# Interface edits in a minibinder against tRNA (guanine-N(1)-)-methyltransferase

The target is tRNA (guanine-N(1)-)-methyltransferase, an enzyme that methylates a guanine in transfer RNA. The binding site spans two helical segments and the neighbouring loops and strands, a surface rich in lysine and arginine. The binder is a helical protein of 69 residues.

Target sequence, which may be one domain of the enzyme: MPKIRFDVLTIFPSLFDCFLNESIINKAIKKGILKIDIHDVRNYITDKHKVVDDRPYGGGIGMVLKIDPFYNCLKSICRFKVLEKAKTTKKIEVLSKNTKIVLLGPRGKKFNQKKAYEYSKLNRLIMVAGRYEGIDERIKYLVDEEISIGDFVVMGGEVPAMMIIEAVSRLIPGVLGKPKLLDERITEDKGFIEYPQYTRPSIFEPKKGVKWEVPKVLLTGDHKKIAEWRQKKGKVVK

Starting binder sequence: SKEEDEEFMDDIRNVFQYFMSNYPNDKKRLRKLLSNFQAMLSETKEEGGAEEVIELLESVIAKLKEQIQ

Predicted structure:
Amino acid sequence: MPKIRFDVLTIFPSLFDCFLNESIINKAIKKGILKIDIHDVRNYITDKHKVVDDRPYGGGIGMVLKIDPFYNCLKSICRFKVLEKAKTTKKIEVLSKNTKIVLLGPRGKKFNQKKAYEYSKLNRLIMVAGRYEGIDERIKYLVDEEISIGDFVVMGGEVPAMMIIEAVSRLIPGVLGKPKLLDERITEDKGFIEYPQYTRPSIFEPKKGVKWEVPKVLLTGDHKKIAEWRQKKGKVVK
Amino acid sequence: SKEEDEEFMDDIRNVFQYFMSNYPNDKKRLRKLLSNFQAMLSETKEEGGAEEVIELLESVIAKLKEQIQ
């Protein structure tokens, strides 16, 4: 069993090909630490004469992805039951332990480091990626929450899904090579400490007579002053 | 519950029949469904799931393997 599974429901599965072959992610998959499955929603269109999208009710420019291929795709990968009387927006009950289904969209709650940590404790994260003008709003009946990656709109949920997989995966033991150094940068509130980094050379000359220098404090070996500098210059990504 | 198991088995049968009716010669799609059902079988066995669910999954997996051949 992997430490975490990711599933992505998408109409453009090939967008993930290079991402899945990236060396850190690919190595973690080969080690059995991660399992990442990309599901082509187009395989689940139930009527040969229907397409994956259609014009929106009420008018508007563009096309909207239909609910039925997403529902059928989810049925092929996940055990759930439809609730006859639902008390909340979500109208299904997922029967697999510690599994979350999220919609990637601009109206969602903003993804952050704390959320990445929370997701890293799941057995399975199922991500629904929309395209065009979005997915039929009844998709909200199938998901636990909607997640936004920022205050901007992108072409689809596939890039947001890749960003979430990376942010969560690096928190999984065994994915990064030096787990003790990672743990030192995770705060009690599950934020991540970032401070400015420098490496060789100590002086970089972009052109003759112009010098860009590493801060002198980092060259001294005085670990107390370095720590003080890092505290002043750093911030916690939450 | 027994009712939840019956619903799950019906879902498996419906997805299986849909793929066999619409993609009987599409080995790429059938291999993907096979992979999904194999993952479900493995999870079901590890969690101590109902024997009749295991038997159904094993049956549809065998039929998919035969169709892909």

All structures and outcomes here come from computation, with no affinity measured.

In the starting model, binder helix 1 runs from target Arg79 and Lys81, past Lys75, to Tyr44 and Thr46. The following binder loop meets target Asn43, and helix 2 lies against target Ser76, Ile77 and Cys78. Each trial edits the best binder so far, called the parent, and is ranked against it.

## The contact face of helix 2

Trial 1 makes the edit M40L in helix 2, where methionine rests against target Ser76, Ile77 and Cys78. Predicted binding is stronger, and the variant becomes the parent. Leucine keeps the contacts with target Ile77 and Cys78, and binder Asn36 now also meets that isoleucine. A shorter, less flexible hydrophobic side chain may seat this helix better.

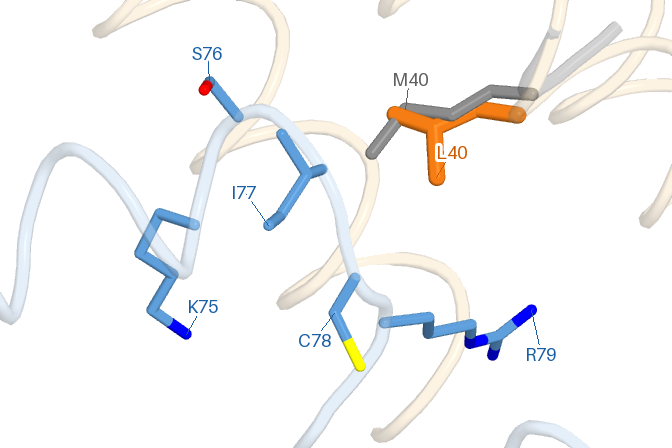
M40L near target Ser76, Ile77 and Cys78, with the old side chain gray, the new one orange and target residues blue. Here and below, any dashes link polar atoms that lie close in one sampled model; only those that persist from model to model count as bonds in the text.

Trial 2 tests A39N, replacing an alanine that only grazes target Arg5 and Lys35. The variant scores above the parent and replaces it. Asparagine lies against target Arg5 and hydrogen-bonds to Lys35, so the gain probably comes from a polar group reaching partners that a methyl group cannot.

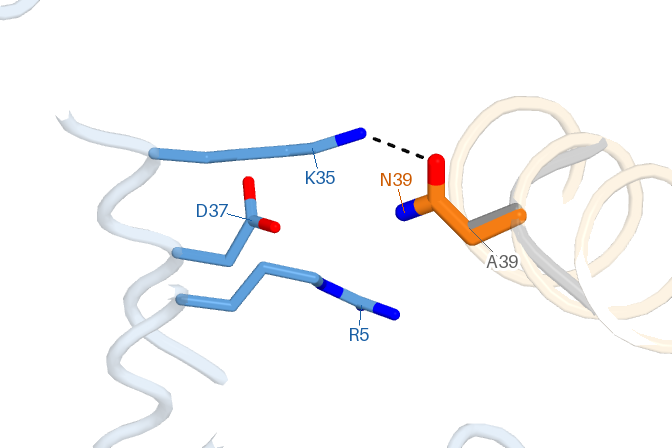
A39N beside target Arg5, Lys35 and Asp37.

In trial 3, K32V removes a helix 2 lysine that hydrogen-bonds to the backbone of target Ile38. Predicted binding is much weaker, and lysine stays. Valine hardly reaches target Tyr44, and binder Tyr23 loses its hold on target Asn43. A short, nonpolar side chain cannot supply the hydrogen bond, and its loss may loosen the nearby loop.

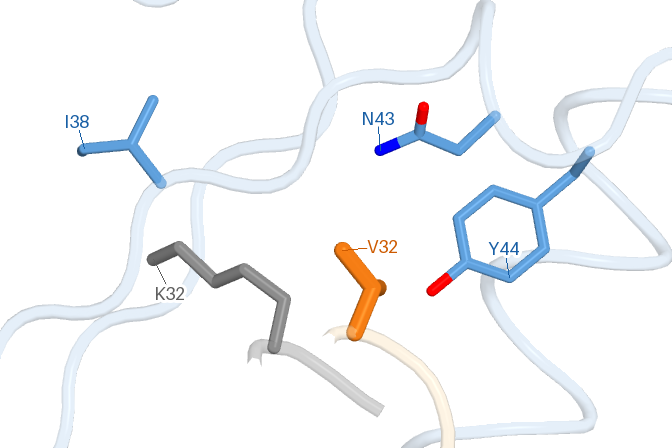
K32V with target Ile38, Asn43 and Tyr44.

## The two ends of helix 1

Trial 4 introduces E4W. The parent's glutamate lies against target Lys81 and forms a salt bridge with it, while its backbone hydrogen-bonds to target Arg79. The variant underperforms in silico and is set aside. Tryptophan contacts target Phe80, Lys81 and Leu95 and bonds to the Phe80 backbone, but this added surface apparently does not repay the lost charge pair and Arg79 bond.

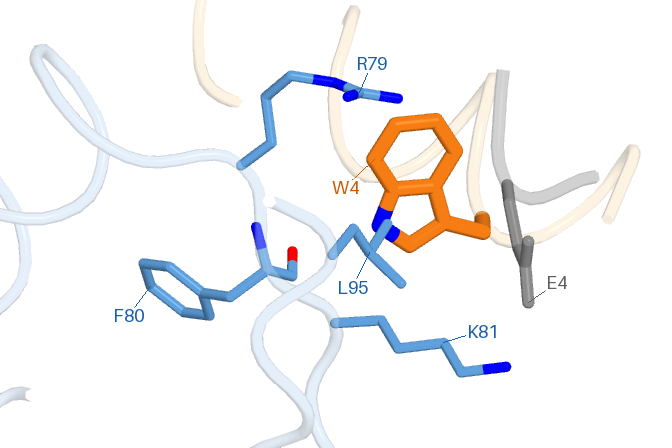
E4W among target Arg79, Phe80, Lys81 and Leu95.

Trial 5 places Y18I at the other end of the helix, where tyrosine touches target Thr46 and hydrogen-bonds to Lys50 and the Ile45 backbone. The variant comes out far ahead in the prediction and is carried forward. Isoleucine sits against target Asn72, binder Val15 regains contact with target Ser76, and binder Asn22 moves its hydrogen bond from target Lys50 to the Ile45 backbone. A compact side chain may let the helix settle closer, outweighing tyrosine's hydrogen bonds.

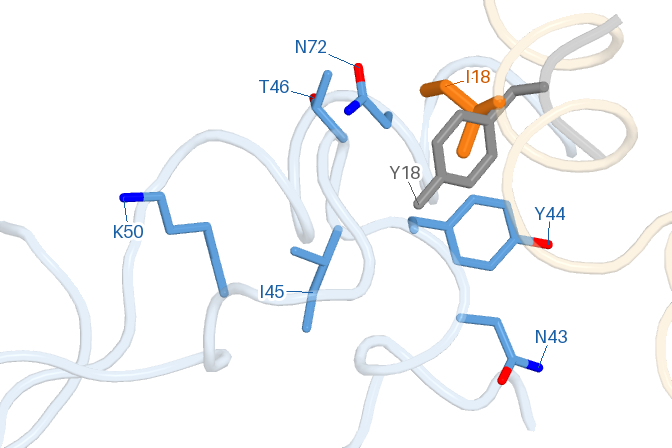
Y18I with target Ile45, Thr46, Lys50 and Asn72.

## Helix 2 and the neighbouring face of helix 1

Trial 6 tests N36W in the middle of helix 2, where asparagine hydrogen-bonds to target Tyr44 and Ser76 and touches Ile77. The edit is predicted to be severely damaging and is dropped. The model cannot place this variant reliably, so its contacts are unknown. Asparagine links the site's two helical segments, plausibly in a space too tight for tryptophan.

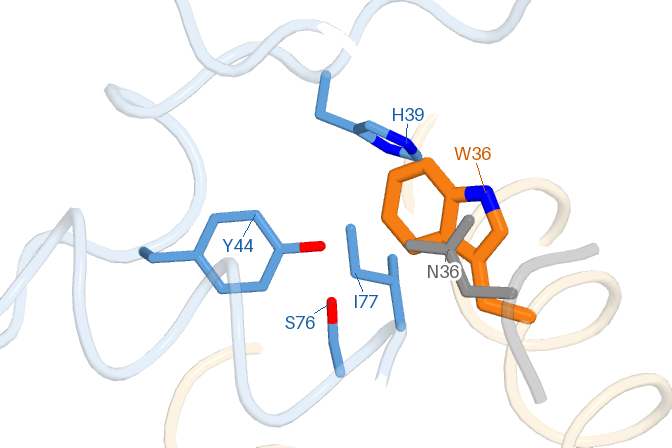
N36W with target His39, Tyr44, Ser76 and Ile77.

Trial 7 reverses a charge with E46K, at a helix 2 glutamate that just brushes target Met1. Predicted binding is essentially unchanged, and the parent stands. Lysine rests against that methionine without forming a salt bridge, suggesting that charge matters little at this edge.

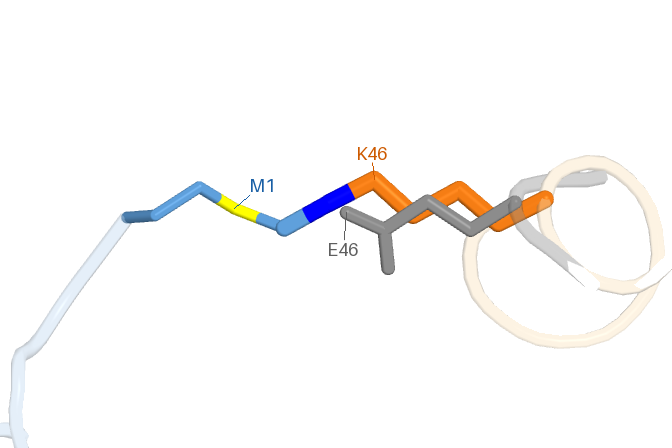
E46K beside target Met1.

Trial 8 combines F8M + N36E. Binder Phe8 in helix 1 leans on target Arg79, while binder Asn36 bridges target Tyr44 and Ser76. The pair scores far below the parent, and neither edit is kept. Methionine makes only glancing contacts, and binder Glu4 and Asp5 lose their bonds to target Arg79. The new glutamate pairs with target Arg5 but gives up both bridging hydrogen bonds and approaches the like-charged target Asp37. Either edit could account for the decline.

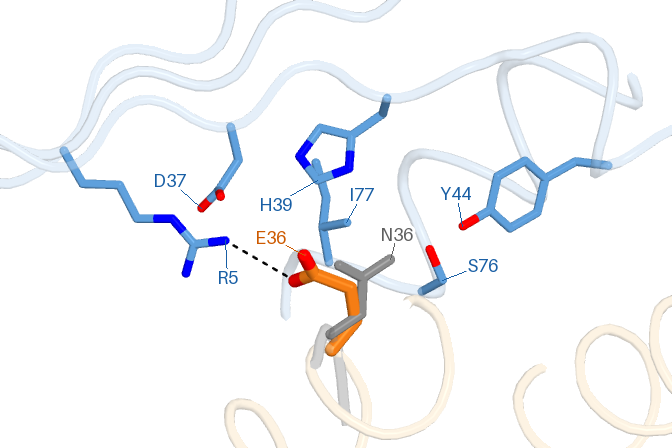
N36E with target Arg5, Asp37, Tyr44 and Ser76.

## The binder loop and its flanking helices

Trial 9 joins N14E + Y23R. Binder Asn14 in helix 1 has no stable target partner, and Tyr23 in the binder loop touches target Asn43 and bonds to its backbone. The variant outperforms the parent in silico, so both edits are carried forward. Glutamate forms a salt bridge with target Lys75, arginine bonds to the backbone of target Arg42, and binder Asn22 shifts to target Asp47. The new charge pair is a plausible contributor, but neither edit is isolated.

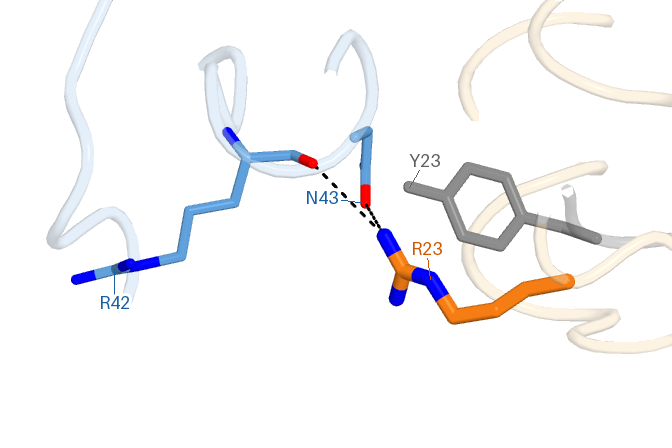
Y23R beside target Arg42 and Asn43.

Trial 10 tests S21E + N36L. Binder Ser21, at the end of helix 1, scarcely meets target Asp47, and binder Asn36 bonds to target Tyr44 and Ser76. Predicted binding is far weaker, leaving the parent in place. Glutamate stays marginal, while leucine touches target Ser76 and Ile77 without hydrogen bonding. Binder Leu40 loses target Ile77, and binder Glu43 its salt bridge to target Arg124. The missing amide is a likely cause, although repulsion between the new glutamate and target Asp47 may contribute.

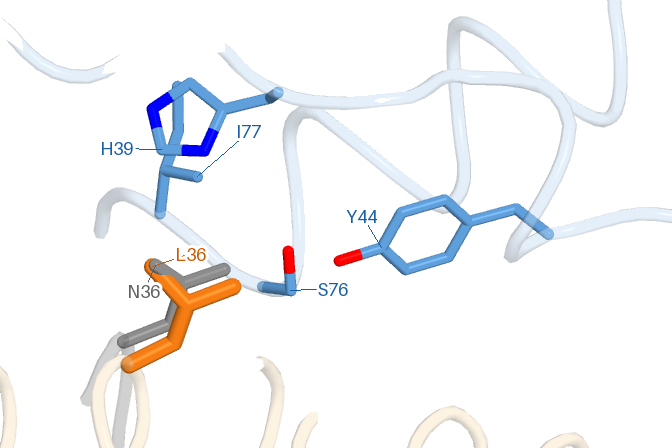
N36L with target Tyr44, Ser76 and Ile77.

In trial 11, E4K reverses the charge of the helix 1 glutamate paired with target Lys81. The variant falls far behind in the prediction and is discarded. No dependable bound arrangement emerges. Lysine would probably be repelled by target Arg79 and Lys81, which, together with E4W, points to a preference for negative charge here.

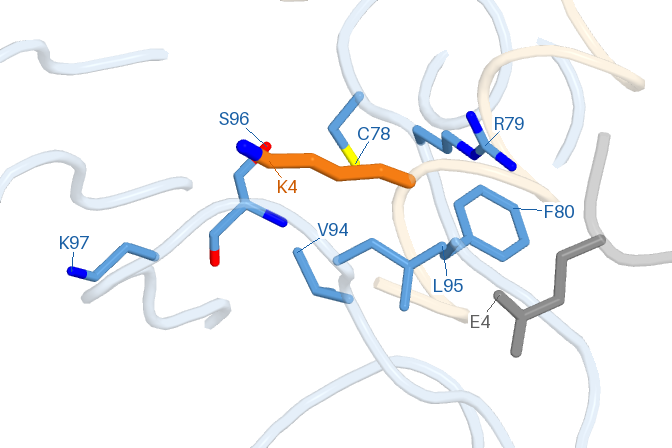
E4K laid onto the parent's pose, near target Arg79, Phe80 and Lys97.

## Contacts around target Asn43 and Asp47

Trial 12 trims the binder loop with N22A, where asparagine touches and hydrogen-bonds to target Asp47. The edit is predicted to be tolerated, but brings no gain and is not adopted. Alanine still touches the aspartate, and binder Arg23 switches from the backbone of target Arg42 to that of Ile45. The loop appears to have interchangeable ways of making contact.

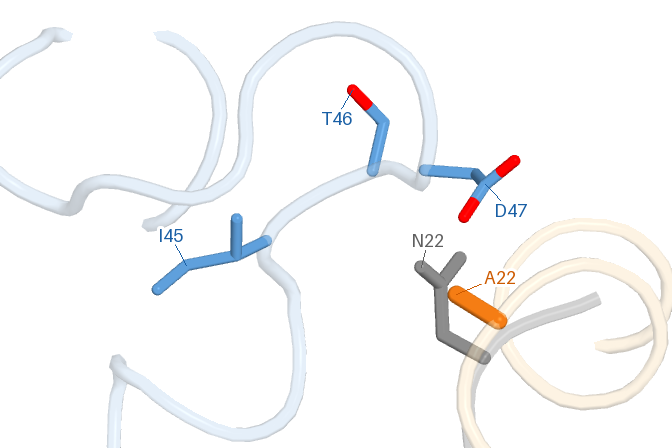
N22A with target Ile45, Thr46 and Asp47.

Trial 13 pairs E7N + R29A. Binder Glu7 in helix 1 touches target Lys81 and bonds to the Val82 backbone, while binder Arg29 in helix 2 touches target Asn43 and bonds to its backbone. The variant scores about level with the parent, which is retained. Both new side chains largely leave the target, but binder Arg23 takes over the contacts with target Asn43, possibly compensating.

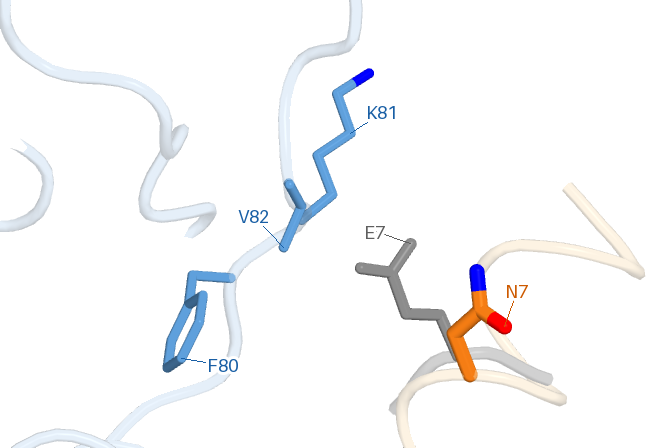
E7N near target Phe80, Lys81 and Val82.

Trial 14 applies R23Q to the loop arginine that bonds to the backbone of target Arg42. The variant underperforms heavily in silico, so arginine remains. Its placement on the target is too uncertain for contacts to explain the loss. Since tyrosine also supports a bound model here, the position may favor a large side chain with a flat end group.

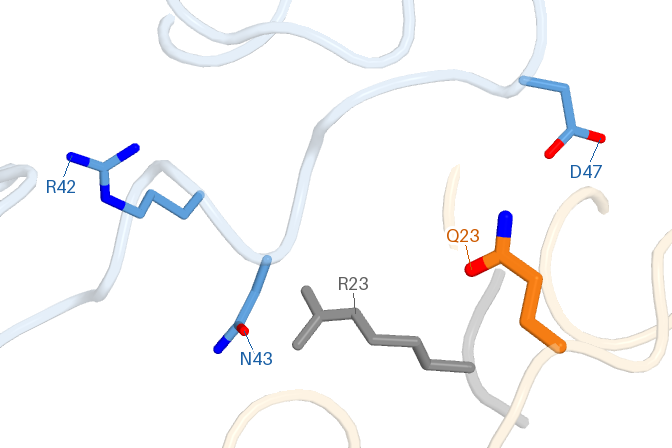
R23Q laid onto the parent's pose, with target Arg42, Asn43 and Asp47.

Trial 15 tests R29H at the arginine that lies against target Asn43 and bonds to its backbone. Predicted binding is weaker, and the edit is left out. Histidine still touches and hydrogen-bonds to that asparagine, while the binder loop loses its bonds to target Arg42 and Asp47. Both bonds also vanish without penalty in N22A, so the contacts do not clearly explain this result.

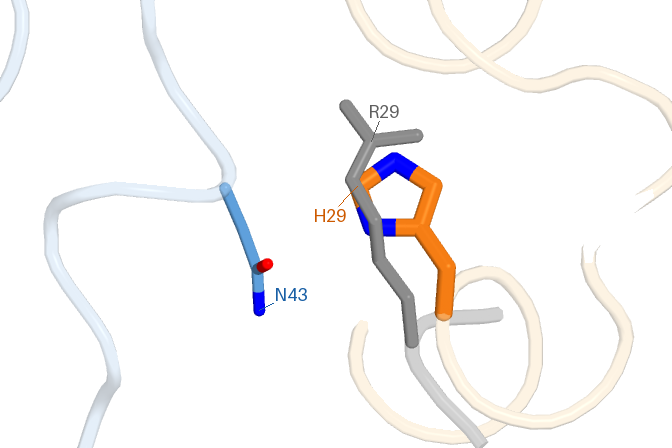
R29H beside target Asn43.

Trial 16 introduces N22R, lengthening the loop residue that bonds to target Asp47. The prediction shows little change, and the parent is kept. Arginine lies along target Ile45, Thr46 and Lys48, while binder Arg23 releases target Arg42. With alanine also tolerated, binder position 22 seems indifferent to side-chain size.

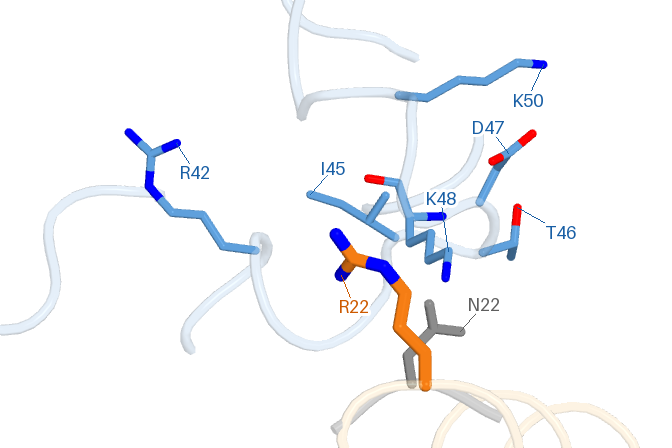
N22R with target Ile45, Thr46, Asp47 and Lys48.

## Contacts around target Lys75 and Ser76

Trial 17 makes the edit D11V in helix 1, where aspartate rests against target Lys75. It is predicted to be strongly damaging and is not kept. Valine still touches the lysine, but binder Glu7 loses target Lys81 and Val82, and binder Asn22 no longer lies against target Asp47. Similar losses are tolerated in trial 13, so likelier causes are the removal of negative charge beside a lysine or valine's poor fit to a helix.

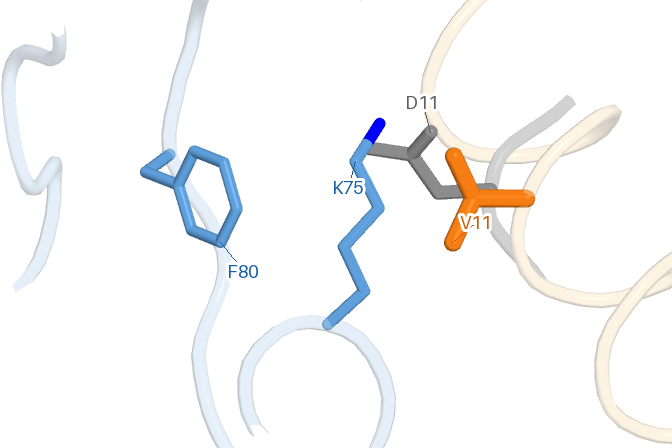
D11V with target Lys75 and Phe80.

Trial 18 combines S21Y + N36L, replacing the serine that skims target Asp47 and the asparagine that bridges target Tyr44 and Ser76. The variant scores far below the parent and is rejected. Tyrosine gains no firm contact. Leucine touches target His39 and Ser76 without the bridging bonds, and binder Leu40 again loses target Ile77. A large decline alongside two different edits at binder position 21 implicates the shared N36L, although it is never tested alone.

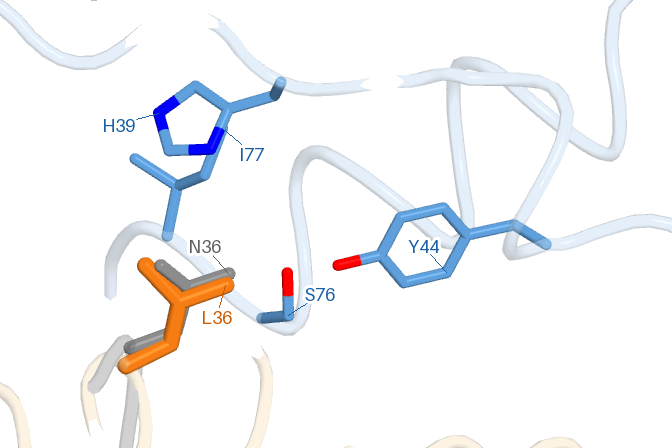
N36L among target His39, Tyr44, Ser76 and Ile77.

## The whole interface

The best design is the variant from trial 9, carrying N14E + Y18I + Y23R + A39N + M40L. Its predicted binding is much stronger than that of the starting design, and its interface is modelled with confidence.

Best binder sequence: SKEEDEEFMDDIREVFQIFMSNRPNDKKRLRKLLSNFQNLLSETKEEGGAEEVIELLESVIAKLKEQIQ

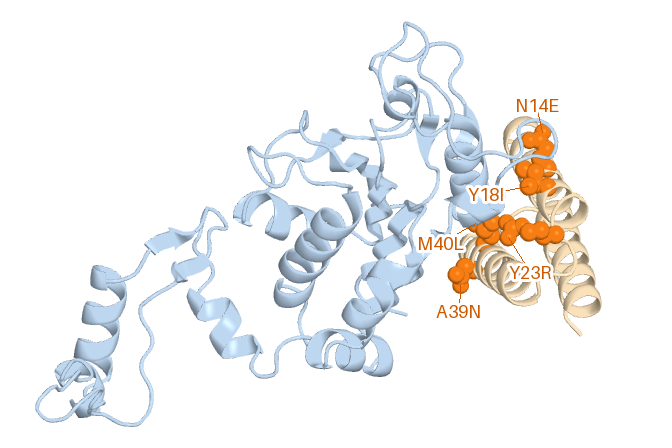
The final complex, with the target pale blue, the binder pale orange and side chains that differ from the start as orange spheres.

Along binder helix 1, the predictions favor acidic side chains facing target Lys75, Arg79 and Lys81. Binder Glu4 and Asp11 have the clearest support, while Asp5 and Glu14 add modelled salt bridges. Farther along, a compact hydrophobic residue is preferred to tyrosine at binder position 18, where isoleucine joins Val15 and Phe19 around target Tyr44.

On helix 2, the predictions favor a small amide at binder position 36 that can hydrogen-bond to both target Tyr44 and Ser76, as every variant lacking this asparagine falls far behind. Around it, the favored binder residues are lysine at 32, asparagine at 39 and leucine at 40. In the loop, position 23 scores far better with arginine than with glutamine.

Binder positions 22 and 46 accept the replacements tried, and positions 7 and 29 accept E7N + R29A together, although histidine at 29 is unfavorable. The predictions chiefly argue against a positive or bulky aromatic residue at binder position 4, valine at 11 or 32, and bulky, acidic or purely hydrophobic side chains at 36.